# Nanobody variants against a Chloroflexota response regulator

Target, a response regulator transcription factor from Chloroflexota (possibly one domain of it): MEIRLLFATPDPESLDLLHSLLASALELTPLQITPAHAGTRGQLMKRVKERCDDVVVLDWNMAQAGTPALIQELLTENMELRIVCLLPYHYRQYRTQVWQAGACSSIPKEHMEQEWFSSILCVMHRAMQREARIRAHYTGAPSPKSDEPLCCAPPSTTEPAT

Starting binder, a nanobody (VHH): QVQLQESGGGLVQAGGSLRLSCAASGSGMRLLFMGWYRQAPGKEREFVAAIYSSGLAKYRDSVKGRFTISRDNAKNTVYLQMNSLKPEDTAVYYCAALIRSGDSRLLYWGQGTQVTVSS

Predicted starting complex, target first:
């Protein structure tokens, strides 16, 4: 099962770290991950509306104290979206609000490690598989979303071949 | 374990109205919000409306002013009042519920109910 993973962060250093953690996690885990990036709230919202991604790693810095409201907005656009919030330790009082808004998890931004990242990916993968079974059971049909993504595929033919 | 049961679909002339209902049943979980998605043949499933436990509601732009989502917490039921229906509203309407169960976030879907709007 492929996971389309969006790094939503305005911070280049955070983006580089997340890519590095992903690369390390994939050496230990046979998951198939397709990463993407949104550096602004506009880019993030466009991708969510177009259903380009399954999991968003949402950096607190995208909305600061407005992060719980942003999570609600994203889930209103796509209830299937799974959101992992990068929450700075200094703002840990927002953990409950982020959780109540519908985030799947929050990670201390200062303590991002390969083991935590791998664990989150595995938890998200298993949860996505469980939801796919539940959806098929109650709808009596395959999930339309899993078979045909809504967003423009990443322009792999126009991107550097790497 | 949550089950969602939709009702209220049917055939209606353009300009008409329908009221969809979705009843949630189950135990041991907290509903974060409930909502409606729809899917026309050959098209992708799209968001229609959702309502949080607080009563806050959100709508797809194309249905604002025509559709109203409401919730009866005593019955764990969400309603979608669809007014001024257009042929492009023809679709299977799916109820969805986002729940918190322990440390898990789970999304449940209903079976779907057909809405057909004739010209």
């Amino acid at each position: 099962m492929e996971i389309r993973l969006l790094f939503a962060t305005p911070d280049p250093e955070s983006l580089d770290l997340l890519h590095s953690l992903l690369a390390s996690a994939l050496e230990l885990t046979p998951l198939q991950i397709t990463p993407a990036h949104a550096g602004t709230r506009g880019q993030l919202m466009k991708r969510v509306k177009e259903r380009c991604d399954d999991v968003v790693v949402l950096d607190w810095n995208m909305a600061q104290a407005g992060t719980p409201a942003l999570i609600q907005e994203l889930l209103t656009e796509n209830m299937e979206l799974r959101i992992v919030c990068l929450l700075p330790y200094h703002y840990r009082q927002y953990r409950t609000q982020v959780w109540q808004a519908g985030a799947c998890s929050s990670i201390p931004k200062e303590h991002m490690e390969q083991e935590w990242f791998s664990s989150i990916l595995c938890v998200m993968h298993r949860a996505m598989q469980r939801e796919a079974r539940i959806r098929a059971h109650y709808t009596g049909a395959p999930s339309p979303k899993s078979d045909e993504p809504l967003c423009c595929a990443p322009p792999s033919t126009t991107e550097p071949a790497t | 374990q949550v089950q969602l049961q939709e009702s209220g679909g049917g055939l209606v002339q353009a300009g008409g109205s329908l009221r969809l209902s979705c009843a949630a049943s189950g135990s041991g979980m907290r509903l974060l919000f409930m909502g409606w998605y729809r899917q026309a043949p050959g098209k992708e499933r799209e968001f229609v409306a959702a309502i949080y436990s607080s009563g806050l509601a959100k709508y797809r732009d194309s249905v604002k002013g025509r559709f109203t989502i409401s919730r009866d917490n005593a019955k764990n039921t969400v309603y979608l009042q669809m007014n001024s229906l257009k042929p492009e509203d023809t679709a299977v309407y799916y109820c969805a519920a986002l729940i918190r169960s322990g440390d898990s976030r789970l999304l449940y879907w209903g079976q779907g109910t057909q809405v057909t709007v004739s010209s």

Residues are numbered sequentially along each chain, not by an antibody scheme. All structures here are predictions, and every binding outcome is computed from them rather than measured.

In the starting model, the nanobody covers a target helix bearing Q72, L75 and T76, and the following loop with M79 and E80. Binder residues F33, Y37, A96 and L107 gather around target M79. CDR3 also reaches target R82, W99 and E131, while the binder's N-terminus lies against target Y138. Each round edits the working design, meaning the best design so far, and is judged against it.

Round 1. F33I, in CDR1, is predicted to enhance affinity greatly over the starting design. The phenylalanine rests against target L75 and M79; isoleucine keeps both and adds T76. Binder A50 and L56 also settle onto target T76 and E73, respectively. Binder V2 and Y52 lose their hydrogen bonds, and Y108 leaves target I134. A compact, branched hydrophobe may let this face of the nanobody sit more snugly on the helix than the ring does. F33I is carried forward.

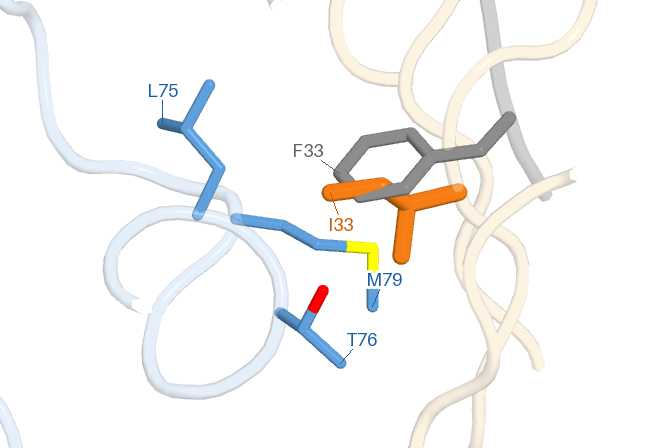
F33I beside target L75, T76 and M79, with the old side chain in gray, the new one in orange and target residues in blue. Dashes in these pictures mark polar contacts in a single prediction; the discussion ignores those that don't recur across predictions.

Round 2. Modelled binding strength for the CDR3 variant L107G seems lower than for the working design. Leucine lies against target M79 and E80 and makes a backbone hydrogen bond to E131, whereas glycine holds no lasting contact. The pose shifts: binder Y37, F47 and Y52 engage target T76, but A50 and L56 leave the helix, and the salt bridge from binder R45 to target E80 breaks. Losing nonpolar surface beside M79, and perhaps loosening the loop, would account for the drop. L107 stays.

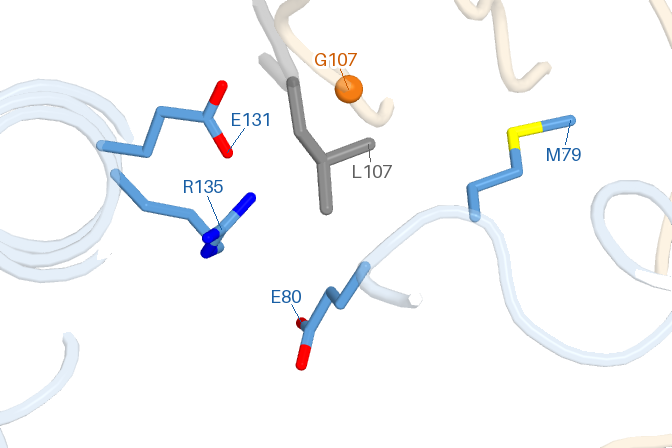
L107G with target M79, E80, E131 and R135.

Round 3. L56K, in CDR2, underperforms the working design in the prediction. Leucine leans on target E73. A lysine might be expected to pair with that glutamate, yet it finds no stable partner, and binder K58 also loses its contact with target E77. New contacts from binder Y37, F47 and Y52 do not compensate. Nonpolar packing along the glutamate's side chain seems more useful here than a flexible opposite charge. The edit is dropped.

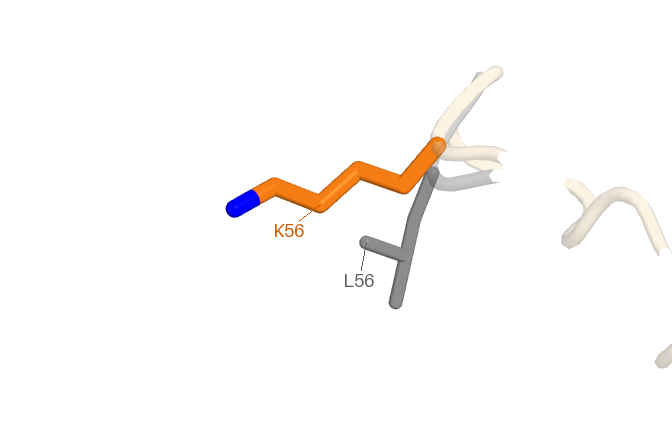
L56K, with the old binder laid onto the new pose and no target residue near enough to draw.

Round 4. A96F, at the base of CDR3, likely leaves predicted complex formation unaffected. Alanine and phenylalanine both touch target M79. With the ring present, binder L32 meets target Q100, F47 meets target T76, and Y37 hydrogen-bonds to the backbone of target M79. In exchange, binder I33, A50 and L56 lose contacts along the helix. The gains and losses may simply cancel, and the working design keeps A96.

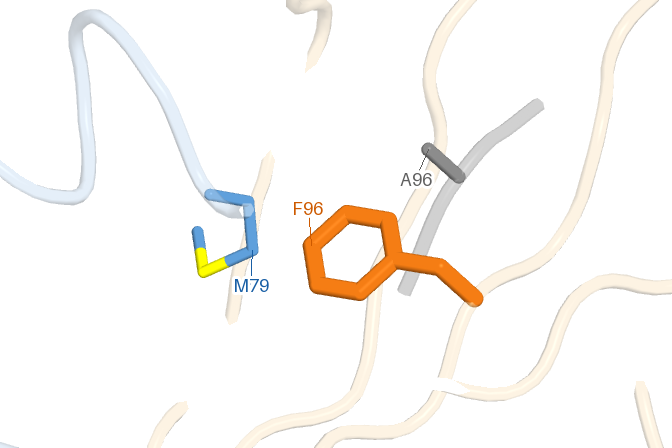
A96F next to target M79.

Round 5. With R105L in CDR3, the binder is predicted to bind the target far better. Arginine forms a salt bridge with target E131 and a hydrogen bond to the M79 backbone, but it also presses against target R82, another positive charge. Leucine has different partners: its backbone hydrogen-bonds to those of target L150 and C151, in a strand near the C-terminus, and it rests against C151. Binder L106 also picks up target P149. Relief of charge repulsion and the new strand-like pairing are both plausible causes, though this edit cannot separate them. R105L joins F33I in the working design.

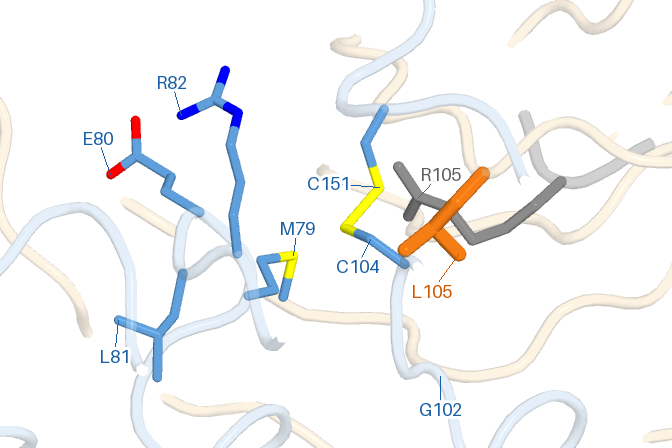
R105L among target M79, E80, L81, R82, G102, C104 and C151.

Round 6. My read on M29F, in CDR1, is probably no real difference in predicted affinity. Neither side chain keeps a contact with the target, so the aromatic ring appears to have nothing to work on. Elsewhere, binder L105 loses its packing against target C151 without evident cost. M29 is retained.

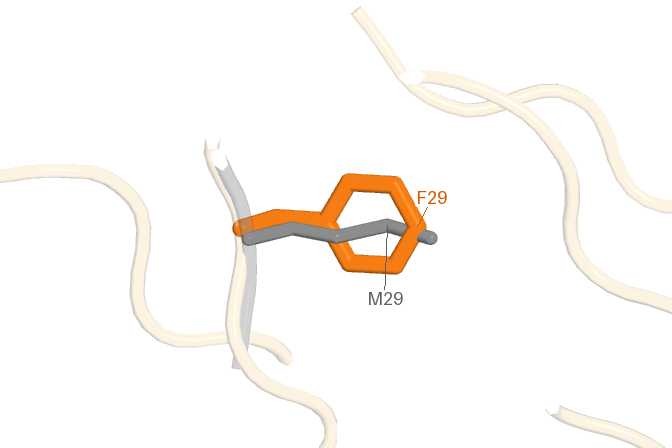
M29F, with the old binder superimposed on the new pose and no target residue within drawing range.

Round 7. A96M, compared with the working design, is predicted to reduce affinity sharply. Alanine sits against target M79, but the methionine variant cannot be placed reliably on the target, so there are no new contacts to interpret. Bulk alone is a poor explanation, since the larger phenylalanine is tolerated in round 4, albeit before R105L. The cause remains open, and A96 stays.

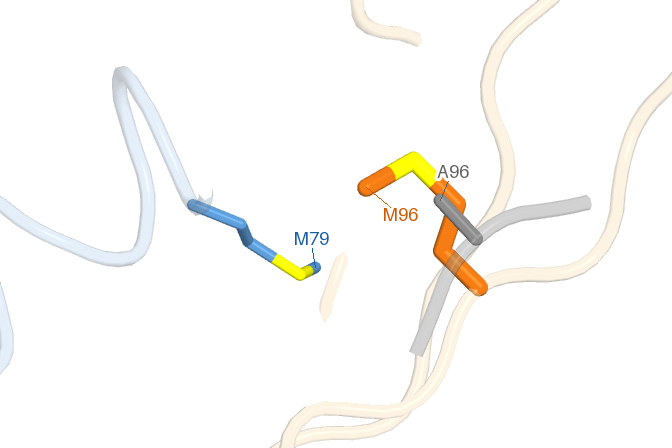
A96M with target M79.

Round 8. Computed binding strength for the CDR2 variant Y52A seems level with the working design. Tyrosine lies against target Q72 and hydrogen-bonds to the backbone of A101, while alanine only grazes Q72 and T76. Meanwhile binder L98 gains target L75, and binder L105 gains target G102. Either the tyrosine contributes little or the added CDR3 packing makes up for it. The edit is not carried forward.

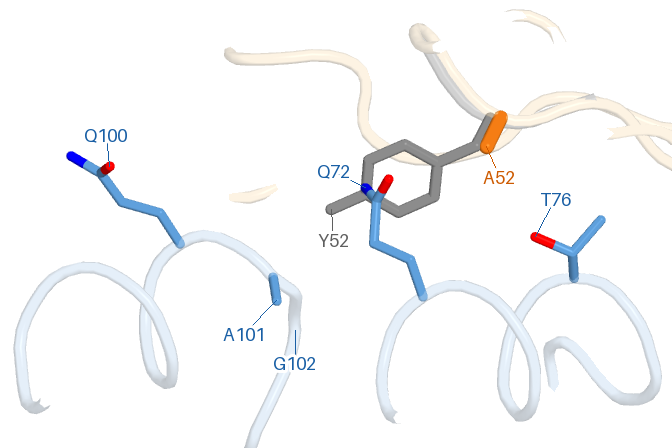
Y52A with target Q72, T76, Q100, A101 and G102.

Round 9. A50R, also in CDR2, falls far below the working design in predicted standing. The alanine methyl sits directly against target T76, and with arginine no dependable binding pose emerges. A long, charged side chain probably cannot fit where the binder comes so close to the helix, although there is no trustworthy structure to confirm this. A50 is kept.

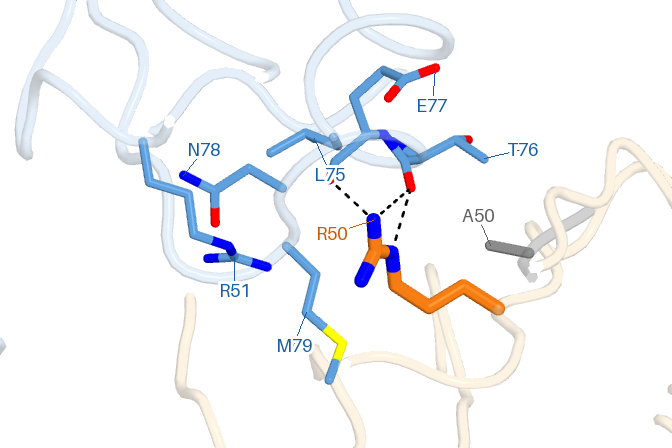
A50R with target R51 and the stretch from L75 to M79.

Round 10. L106M, in CDR3, is expected to leave complex formation about as favorable as before. Leucine touches target P149, and methionine does the same. Both offer the proline ring a nonpolar surface of similar size, which fits an even exchange. The working design keeps L106.

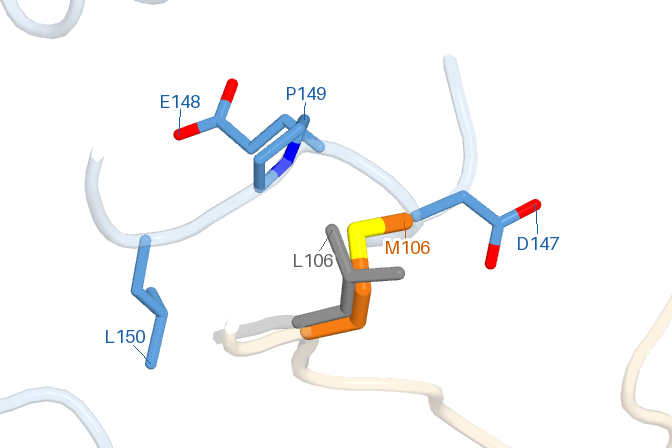
L106M alongside target D147, E148, P149 and L150.

Round 11. With Y108I in CDR3, the modelled binder plausibly binds the target about the same. Tyrosine rests on target D147 and hydrogen-bonds to it. Isoleucine has no hydroxyl and scarcely reaches that residue. The hydrogen bond seems to bring little net benefit, perhaps because water can satisfy an aspartate in a loop just as well. Y108 remains.

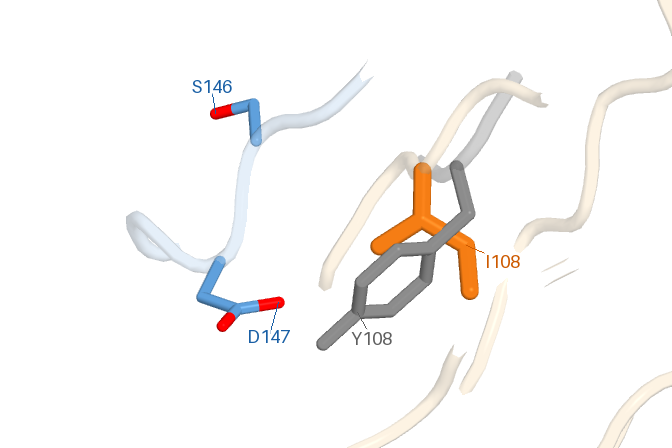
Y108I near target S146 and D147.

Round 12. My read on L105I is that predicted affinity probably does not change. Isoleucine preserves the backbone pairing with target L150 and C151 and the packing against C151, and it adds contacts with target G102, A103 and C104. That extra surface brings no clear advantage. The position seems to need an uncharged, aliphatic residue compatible with the pairing more than a particular branching pattern. L105 stays.

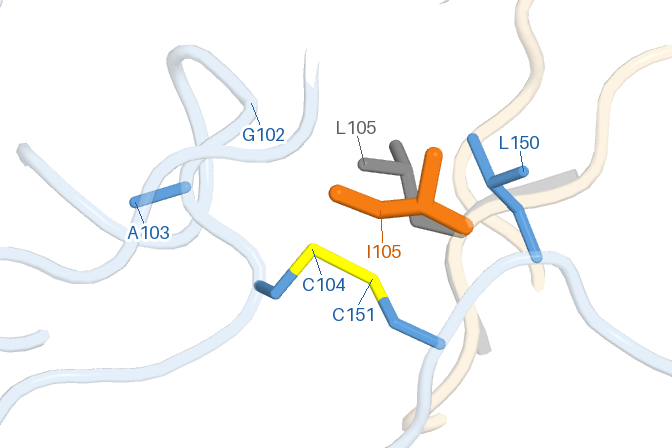
L105I with target G102, A103, C104, L150 and C151.

Round 13. K58N, in CDR2, is predicted to reduce affinity greatly relative to the working design. Both side chains lie against target T76 and E77, and asparagine even adds a hydrogen bond to E77. Elsewhere, binder L107 loses its hold on target M79. That loss, or the removal of a positive charge beside an acidic part of the helix, may contribute, but the local contacts do not explain so large a drop. K58 is kept.

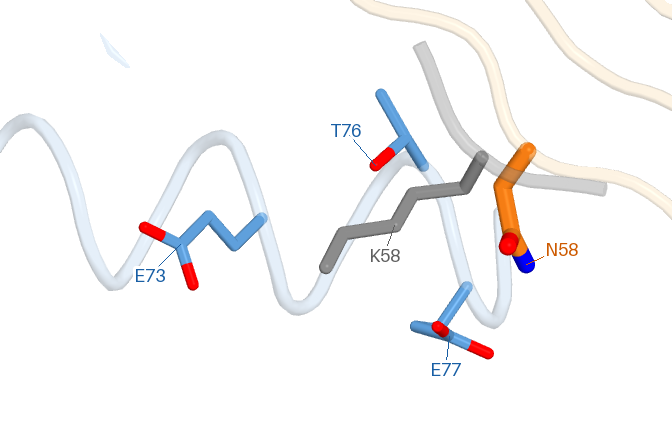
K58N facing target E73, T76 and E77.

Round 14. Predicted binding strength for L56K, now made on the design carrying R105L, again seems lower than for the working design. Here leucine covers target E73 and T76, while lysine only brushes T76. Binder Y52 loses its hydrogen bond to the backbone of target A101, and new contacts from binder Y37, L98 and L105 do not rescue the variant. The agreement with round 3 supports a preference for nonpolar packing at this spot. L56 stays.

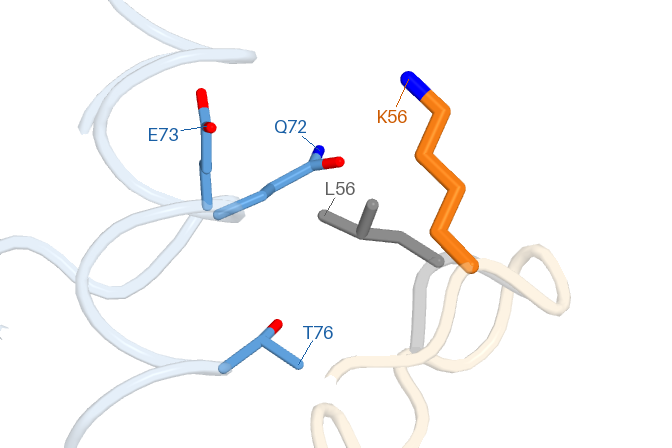
L56K with target Q72, E73 and T76.

Round 15. A50L underperforms the working design by a wide computed margin. Leucine still touches target T76, but the pose moves. Binder L56 and K58 lose target E73 and E77, respectively, and binder F47 slides from target R51 to T76. Added contacts from binder Y37 and L105 do not offset this. Together with A50R, the result suggests a size limit, since even an uncharged larger residue appears to displace CDR2 on the helix. The edit is dropped.

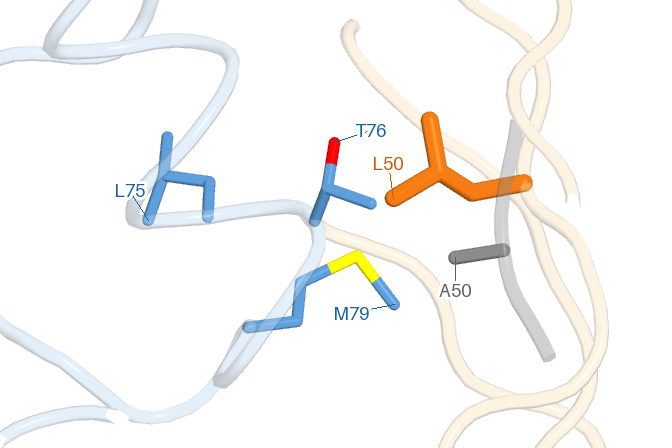
A50L against target L75, T76 and M79.

Round 16. L106K likely leaves modelled complex formation unchanged. Leucine's contact with target P149 disappears, and lysine forms no steady replacement, even with acidic D147 and E148 nearby on the target. Since methionine is also neutral, this side chain appears to matter little. The working design keeps L106.

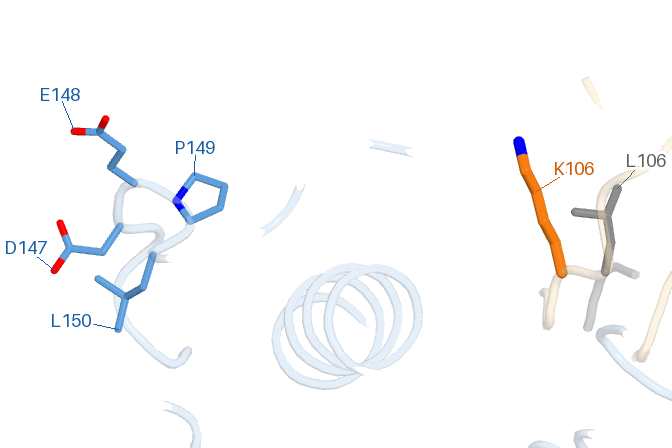
L106K with target D147, E148, P149 and L150.

The best design overall carries F33I and R105L. It ranks far above the start in predicted binding, and its interface is modelled with confidence.

Final sequence: QVQLQESGGGLVQAGGSLRLSCAASGSGMRLLIMGWYRQAPGKEREFVAAIYSSGLAKYRDSVKGRFTISRDNAKNTVYLQMNSLKPEDTAVYYCAALIRSGDSLLLYWGQGTQVTVSS

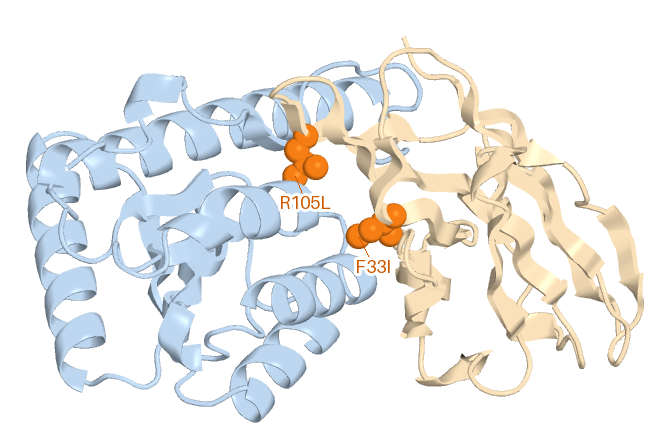
The whole final complex, with the target in pale blue, the binder in pale orange and the changed side chains, I33 and L105, as orange spheres.

The predictions favor a binder that surrounds target M79 with hydrophobic side chains and sits close against the helix before it. Binder I33, Y37, A96, L98 and L107 supply that surround, with isoleucine preferred to phenylalanine at 33 and leucine to glycine at 107. Along the helix, the favored binder residues are a small alanine at 50, a nonpolar leucine at 56 and a lysine at 58. At 105, an aliphatic residue, either leucine or isoleucine, goes with backbone pairing to target L150 and C151. The final model also has salt bridges from binder R45 and D61 to target E80 and K49, and hydrogen bonds from binder R100 to the target backbone at W99 and A103, though no edit tests those binder positions.

The predictions argue against large side chains at binder position 50, lysine at 56, asparagine at 58, methionine at 96, arginine at 105 and glycine at 107. Positions 29, 52, 106 and 108 accept the replacements tried without clear gain or loss. On this target, the models favor a close fit around T76 and M79 more consistently than an added side-chain hydrogen bond or charge.